User: An aspartate sits on a loop of the target, beside strands that mix hydrophobic and basic side chains. The target is the MATH domain of Arabidopsis thaliana At3g58240, and the binder is an antibody Fv, numbered sequentially along each chain.

Target: DNKFTWVIKNFCSVSPKPIYSDQFLIGGNKWHILAYSKKRDGHQFLCLDLELVDCEFLPSEWRKVVKVSFTVVNFFSKKLSRQIGLKHCFNKKERSKGGSLFHLSELTDKKSGFLVDGEVEIVAQI

Starting design: VH: QITLKESGPTLVKPTQTLTLTCTVSGFSSIYASVNWIRQPPGKALEWLGVIFFDGKTNYNAAFMSRLTITKDNSKNQVVLTMNNMDPVDTATYYCARTGPGFLVLIPAYWGQGTLVTVSS VL: DIQMTQSPSSLSASVGDRVTITCKASQDIDDNVAWYQQKPGKAPKLLIYDADNLNTGVPDRFSGSGYGTDFTFTISSLQPEDIATYFCQQTFELPRTFGQGTKLEIK

Structure prediction before any mutation:
């Protein structure tokens, strides 16, 4: 009801160019998640953004204060899943908000439990 | 559950080499980096450098000619070596570890710090 | 190197007051700011990362905001245990740099 699960297949193809989840409806608003990579301090990271879709149909001067939680699921143990919470006032100028960076070396390490059978699972909860 | 502790001499004479060891206890540090940061008495924090999980280092340009950071994964230790110490290097020295996952760029776990005094 | 200019350098307030501290970066750093609390004789404690994310175990009275060059740290209702020096840090690039600190005292 307030949760969307995104399974990214064939994950090794994530690049600086964003990929988009399916759109989903939560709280009467349409959203999607963006995933892309970014280089920081000589290392590559997964970045996740939440973006509000179809904003042009909202009343002028719209604002939506939203708390969102992203979880990168650990397939070996739920206790090892990694979560970040965000609070953002979405508006015409700021229709998306990204969280922290997740180190791609950790994410793609076969022993870590975040990438299994080429799939990464991300849960957004609004 | 992750703790860090700095150990080494607390008094160093000018021109001597300082060696400090940061021992990390608790859960794994596989992808975390360890920073060295110092704080002269009554002054702001100064970032000295970092060692990453893959052994690569980066040093503050102001210190890089006399600064070396190394690690021993078998002992969960990170070692700071700083040559040619001077009284202006008197400070509390901290090691700080980044967190897991989304905190990998953020020094989230700090040691208690050790005061190093440089005097004759 | 990115300079972080913090203000005020000291602040005196009463229990229950709203306290605001600012930090200005010398260049655009997106949301890459962390805020720390340091009590006398202790190591810094991470309160906020990426400008507005509250670290685990940190009370809700602490908050942060900002994007680009101007960042704000707020204590919504000051408590006696909040006596400390507060620092910002940019996490955008190496070398990491810190603000000069704000010493907060209870009136």
């Amino acid at each position: 009801d307030n949760k969307f699960t995104w399974v990214i297949k064939n994950f090794c193809s994530v690049s600086p160019k964003p990929i988009y989840s399916d759109q989903f409806l939560i709280g009467g608003n349409k959203w999607h998640i963006l995933a892309y990579s970014k280089k920081r301090d000589g290392h590559q990271f997964l970045c996740l953004d939440l973006e509000l879709v179809d904003c042009e149909f909202l009343p002028s001067e719209w604002r939506k204060v939203v708390k969102v939680s992203f979880t990168v699921v650990n397939f070996f143990s739920k206790k090892l899943s990694r979560q970040i919470g965000l609070k953002h006032c979405f508006n015409k100028k700021e229709r998306s908000k990204g969280g922290s960076l997740f180190h791609l070396s950790e994410l793609t390490d076969k022993k870590s439990g975040f990438l299994v059978d080429g799939e990464v699972e991300i849960v957004a909860q609004i | 559950q992750i703790t860090l502790k700095e150990s080494g001499p607390t008094l160093v004479k000018p021109t001597q080499t300082l060696t400090l060891t940061c021992t990390v206890s608790g859960f794994s540090s596989i992808y975390a980096s360890v920073n060295w940061i110092r704080q002269p008495p009554g002054k702001a924090l100064e970032w000295l450098g970092v060692i990453f999980f893959d052994g690569k280092t980066n040093y503050n340009a102001a210190f890089m000619s006399r600064l070396t950071i190394t690690k021993d994964n078998s002992k969960n230790q990170v070692v700071l070596t700083m040559n040619n110490m001077d009284p202006v290097d008197t400070a509390t020295y901290y090691c700080a570890r980044t967190g897991p996952g989304f905190l990998v760029l953020i020094p989230a776990y700090w040691g208690q710090g050790t005061l190093v005094t440089v005097s004759s | 190197d990115i300079q972080m200019t913090q203000s005020p350098s000291s602040l005196s307030a009463s229990v229950g007051d709203r306290v605001t501290i600012t930090c200005k970066a010398s260049q655009d750093i997106d949301d890459n700011v962390a805020w720390y609390q340091q009590k006398p004789g202790k190591a810094p404690k991470l309160l906020i990362y990426d400008a507005d994310n509250l670290n685990t175990g940190v009370p809700d009275r602490f908050s942060g905001s900002g994007y680009g060059t101007d960042f704000t740290f707020t204590i919504s209702s000051l408590q006696p245990e909040d006596i400390a020096t507060y620092f910002c840090q940019q996490t955008f690039e190496l070398p990491r740099t810190f603000g000069q600190g704000t010493k907060l005292e209870i009136k």

How should I read the outcomes?

Reply: Structures and binding effects alike are computed estimates that only experiments could confirm. Each design is made from, and compared with, the best design so far.

User: Are light E93Y and R96Y together expected to increase affinity?

Reply: No, a decrease is expected, so both are dropped. Light R96 forms a salt bridge with target D41, whereas tyrosine offers only a hydrogen bond. Light position 93 loses its faint touch on D41. The missing charge pair is the likelier cause, though neither substitution is isolated.

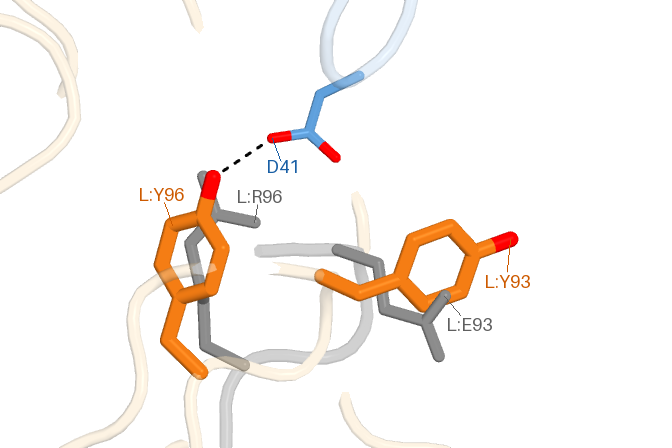
Light R96Y and E93Y near target D41, with old side chains gray, new ones orange and target residues blue. Only one of the repeated predictions is pictured each time, with dashes for its possible hydrogen bonds; the text follows the consensus of the predictions, so the two can differ.

User: Any binding benefit from heavy F102I with light N53L?

Reply: None. The pair is a large predicted liability and is discarded. Heavy F102 rests on a patch including target V72, I84, L101 and F102, while light N53 grazes target I84, G85 and L86. The altered binder cannot be placed reliably, so its contacts are unknown.

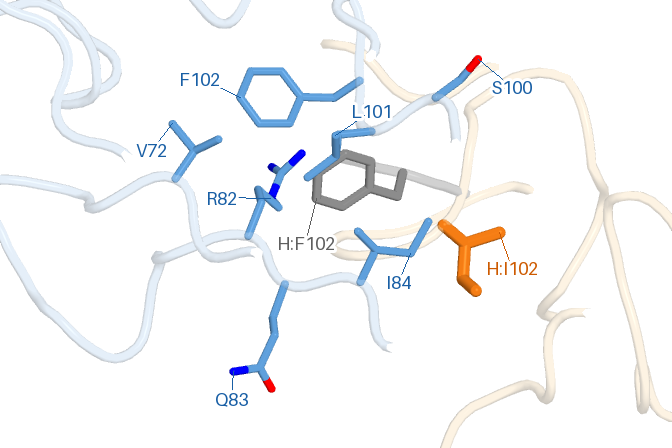
Heavy F102I with target V72, I84, L101 and F102.

User: Imagine changing only light L94R. How would affinity compare?

Reply: Predicted affinity is far lower, so leucine stays. It lies against target D41. Arginine might seem a natural partner for that aspartate, but no dependable pose emerges. Crowding beside the positive charges of light R96 and target R40 is one possible reason.

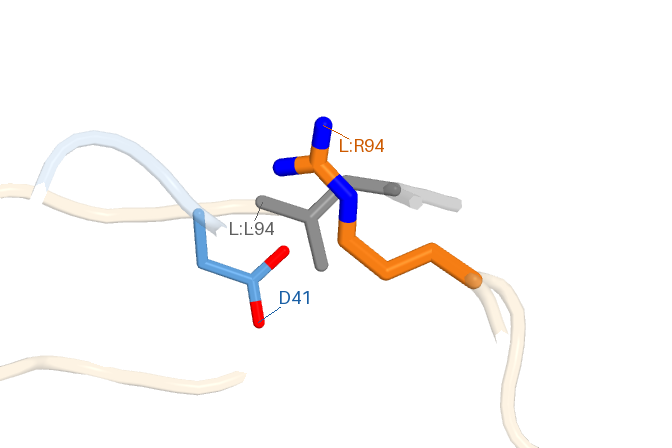
Light L94R with target D41.

User: What's the likely effect of heavy F102I alone?

Reply: A large predicted loss in binding, so the starting design stands. Again the pose is uncertain, and the damage needs no help from light N53L. Isoleucine is hydrophobic, but its short, branched shape probably cannot cover the patch as a flat ring does.

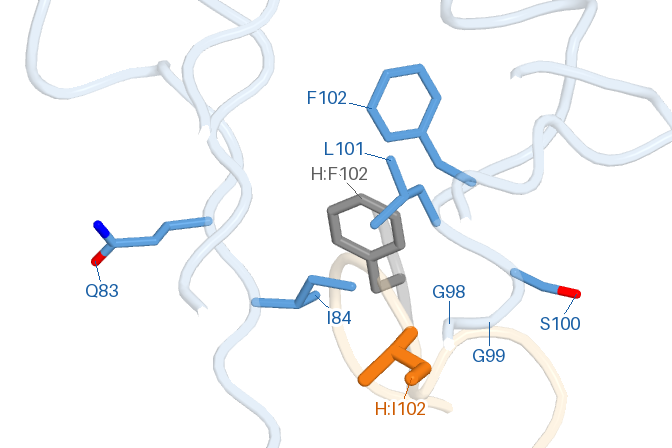
Heavy F102I with target I84, G98, G99 and L101.

User: Describe the change in predicted affinity from light Y49R with L94Y.

Reply: Predicted affinity holds steady, and neither is kept. Light position 49 trades packing against target I84 for a hydrogen bond to the target G85 backbone. Light Y94 still meets target D41 and adds a hydrogen bond, while light N32 loses one to target R40. Gains and losses may cancel.

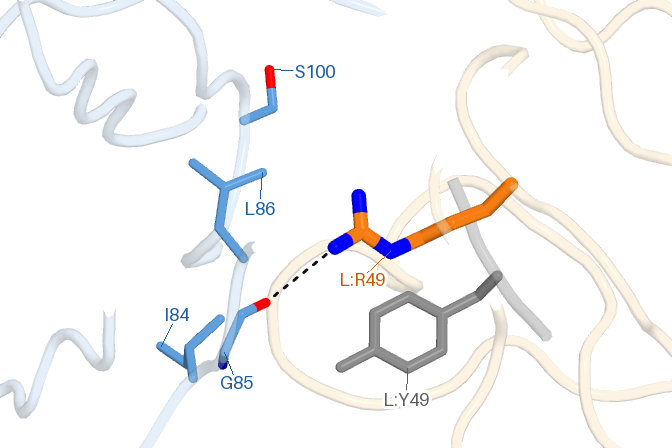
Light Y49R with target I84, G85, L86 and S100.

User: Should heavy P100I with light F92Y increase affinity?

Reply: Yes, an increase is expected, making this the best design so far. Heavy position 100 leaves target R82, and light position 92 eases away from target R40, which gains a hydrogen bond to the light T91 backbone. The loops may settle better, but neither substitution can be credited alone.

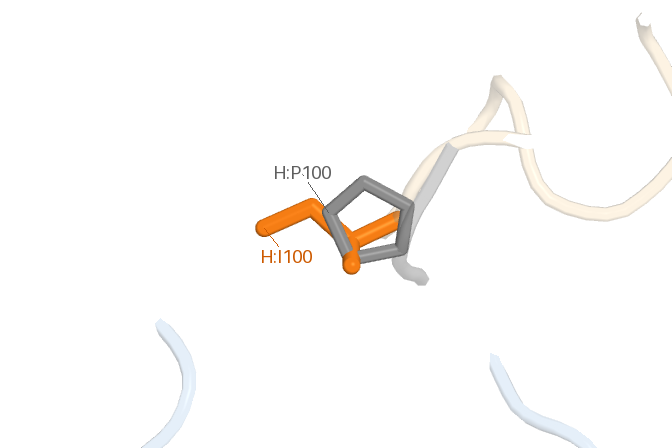
Heavy P100I, with the old binder laid onto the new pose.

User: Any benefit from heavy G55D?

Reply: No predicted benefit and no harm, so it is set aside. Neither glycine nor aspartate holds a contact with the target. Elsewhere, new hydrogen bonds appear, but light D31 sits near the like charge of target E94.

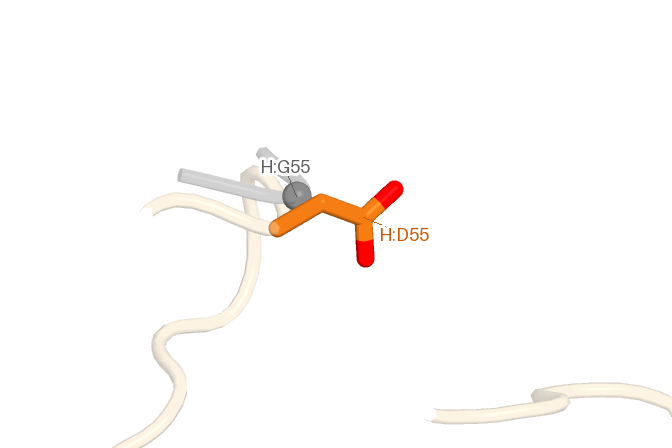
Close-up of heavy G55D.

User: Imagine a version with heavy K56S and light E93G. How would it compare?

Reply: Modelled affinity is comparable, and neither carries forward. Heavy S56 just reaches target H43, where lysine has no lasting contact, and light position 93 only brushes target D41 either way. Both seem peripheral.

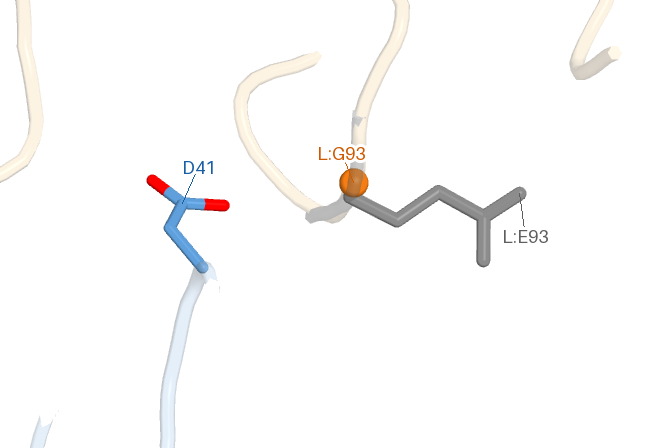
Light E93G with target D41.

User: What's the likely effect of heavy S28L?

Reply: No real change is predicted, so it is not adopted. Neither serine nor leucine engages the target steadily, so the added hydrophobic surface presumably has nothing to bury itself against.

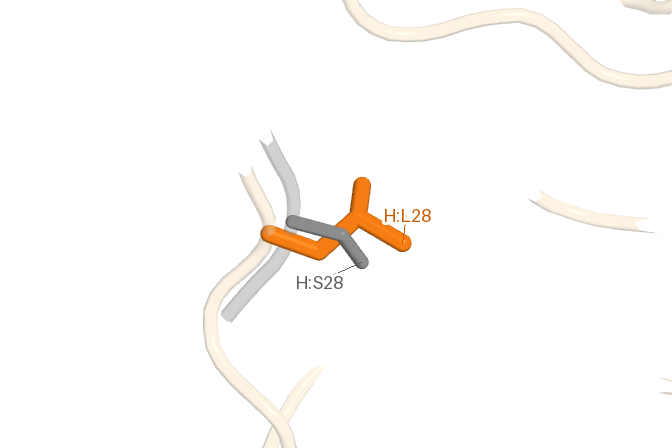
Close-up of heavy S28L.

User: How does predicted affinity change with heavy F52N?

Reply: Predicted affinity falls sharply, so phenylalanine stays. Its ring spans target D41 and H43, while asparagine reaches only H43. The pose shifts, and neighbouring heavy F53 comes off target H43 and H103. The paired rings appear to seat this loop.

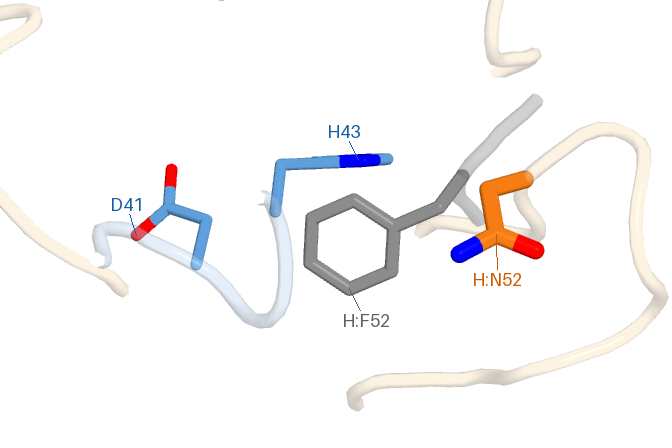
Heavy F52N with target D41 and H43.

User: Are heavy S28D, G55D and P107F together expected to raise affinity?

Reply: Yes, a slight increase is expected, and all three carry forward. Heavy position 28, previously unengaged, makes a backbone hydrogen bond to target R82, whose charge may suit a nearby aspartate. The other two positions have no lasting contact before or after. The source of this small gain remains uncertain.

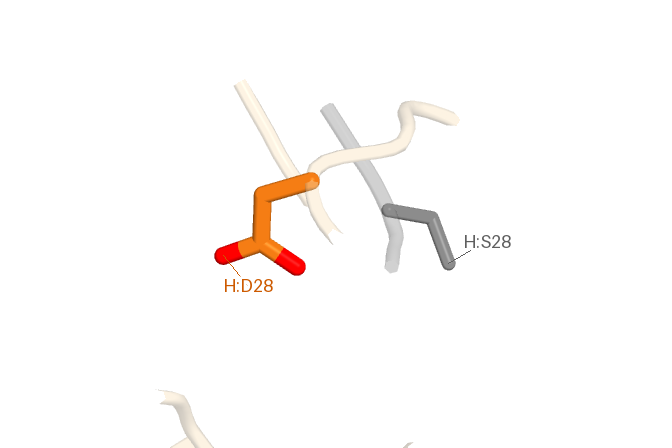
Close-up of heavy S28D.

User: Any binding benefit from light D31N?

Reply: Yes, a predicted benefit, giving a new best design so far. Aspartate forms a salt bridge with target K97, while asparagine holds no steady contact, so these contacts do not explain the gain. A neutral amide may relieve repulsion from target E94, and exposed salt bridges often contribute little.

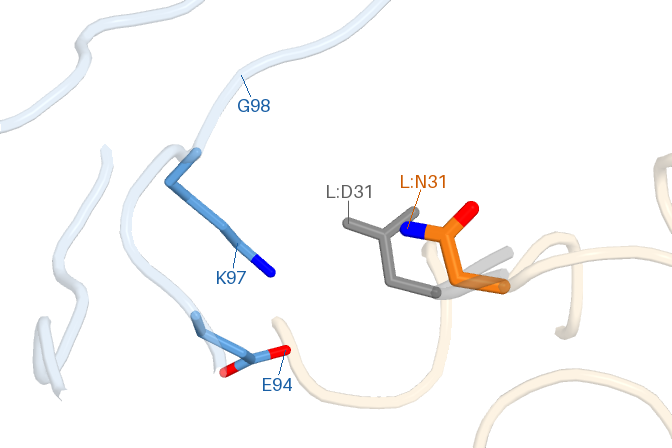
Light D31N with target E94, K97 and G98.

User: Imagine adding light N32E and L94Y. How would affinity compare?

Reply: Computed affinity is far lower, and both are dropped. Light E32 turns a faint contact with target R40 into a salt bridge, and light Y94 stays against target D41. Yet the pose shifts, separating heavy S29 from target E106 and heavy F53 from target S105. Light L94Y is tolerated alongside Y49R, which casts suspicion on N32E without isolating it.

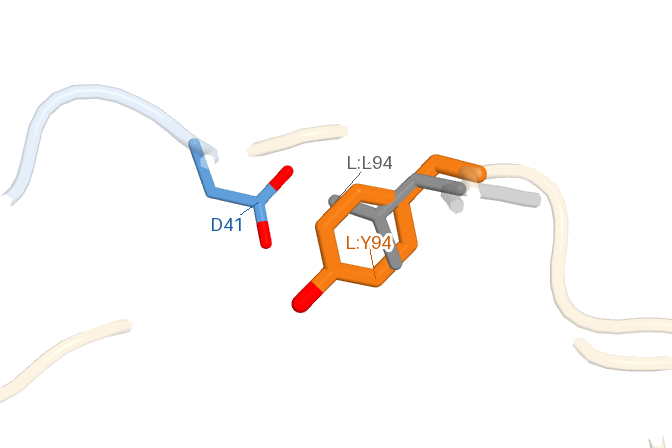
Light L94Y with target D41, the old binder laid onto the new pose.

User: What's the likely effect of heavy F52Q, G101L and V104L?

Reply: A large predicted loss, so none is kept. Both leucines extend their packing, heavy L101 to target R82, Q83 and F102, and heavy L104 to target F102. But heavy Q52 loses target D41, and heavy Y31 stops packing against target H103 and S105. The resemblance to heavy F52N points to the missing ring, though the added bulk could contribute.

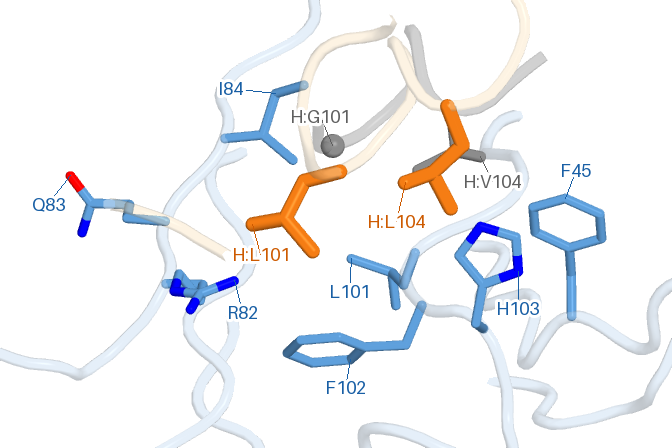
Heavy V104L and G101L with target F45, R82, I84, L101 and F102.

User: Describe the change in predicted affinity from heavy F102M.

Reply: Predicted affinity falls, so phenylalanine remains. In the best design so far, the ring covers target F70, I84, L86, G98, G99 and L101. Methionine retains only I84, L86 and L101. Its flexible chain probably adapts better than isoleucine, without matching a ring lying over the glycines.

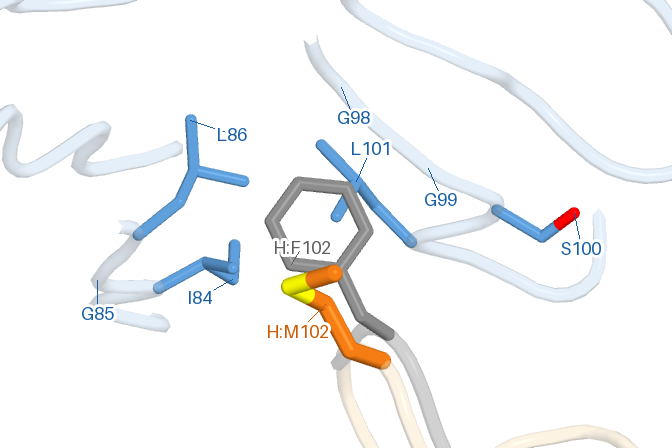
Heavy F102M with target I84, L86, G98, G99 and L101.

User: Which design is best overall?

Reply: The one carrying heavy S28D, G55D, P100I and P107F with light D31N and F92Y. It is predicted to bind far better than the start, with a confidently modelled interface.

Final design: VH: QITLKESGPTLVKPTQTLTLTCTVSGFDSIYASVNWIRQPPGKALEWLGVIFFDDKTNYNAAFMSRLTITKDNSKNQVVLTMNNMDPVDTATYYCARTGIGFLVLIFAYWGQGTLVTVSS VL: DIQMTQSPSSLSASVGDRVTITCKASQDIDNNVAWYQQKPGKAPKLLIYDADNLNTGVPDRFSGSGYGTDFTFTISSLQPEDIATYFCQQTYELPRTFGQGTKLEIK

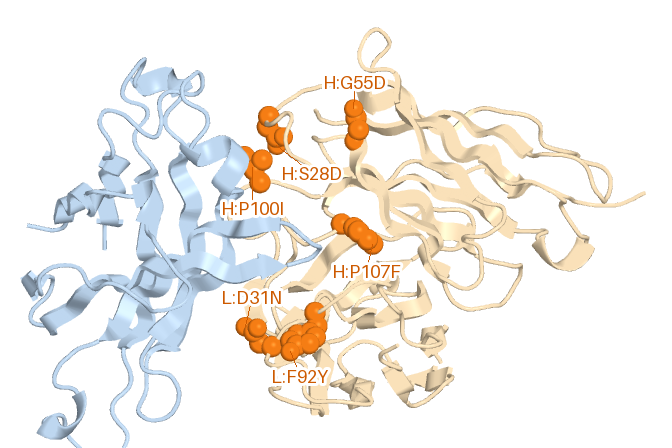
The final complex, with the target pale blue, the binder pale orange and side chains that differ from the start as orange spheres.

User: What does this target want from a binder?

Reply: The predictions favor phenylalanine at heavy 102, over the hydrophobic strands, and at heavy 52, across target D41 and H43. Heavy Y31 and F53 add rings around target H103 and S105, while heavy V104 and L105 cover target F45. Beside target D41, they favor arginine at light 96 and an uncharged residue at light 94. Near target E94, neutral asparagine is preferred to aspartate at light 31.

They argue against replacing either key phenylalanine or putting arginine at light 94, and against extra salt bridges or bulk that come at the expense of the heavy chain's aromatic contacts.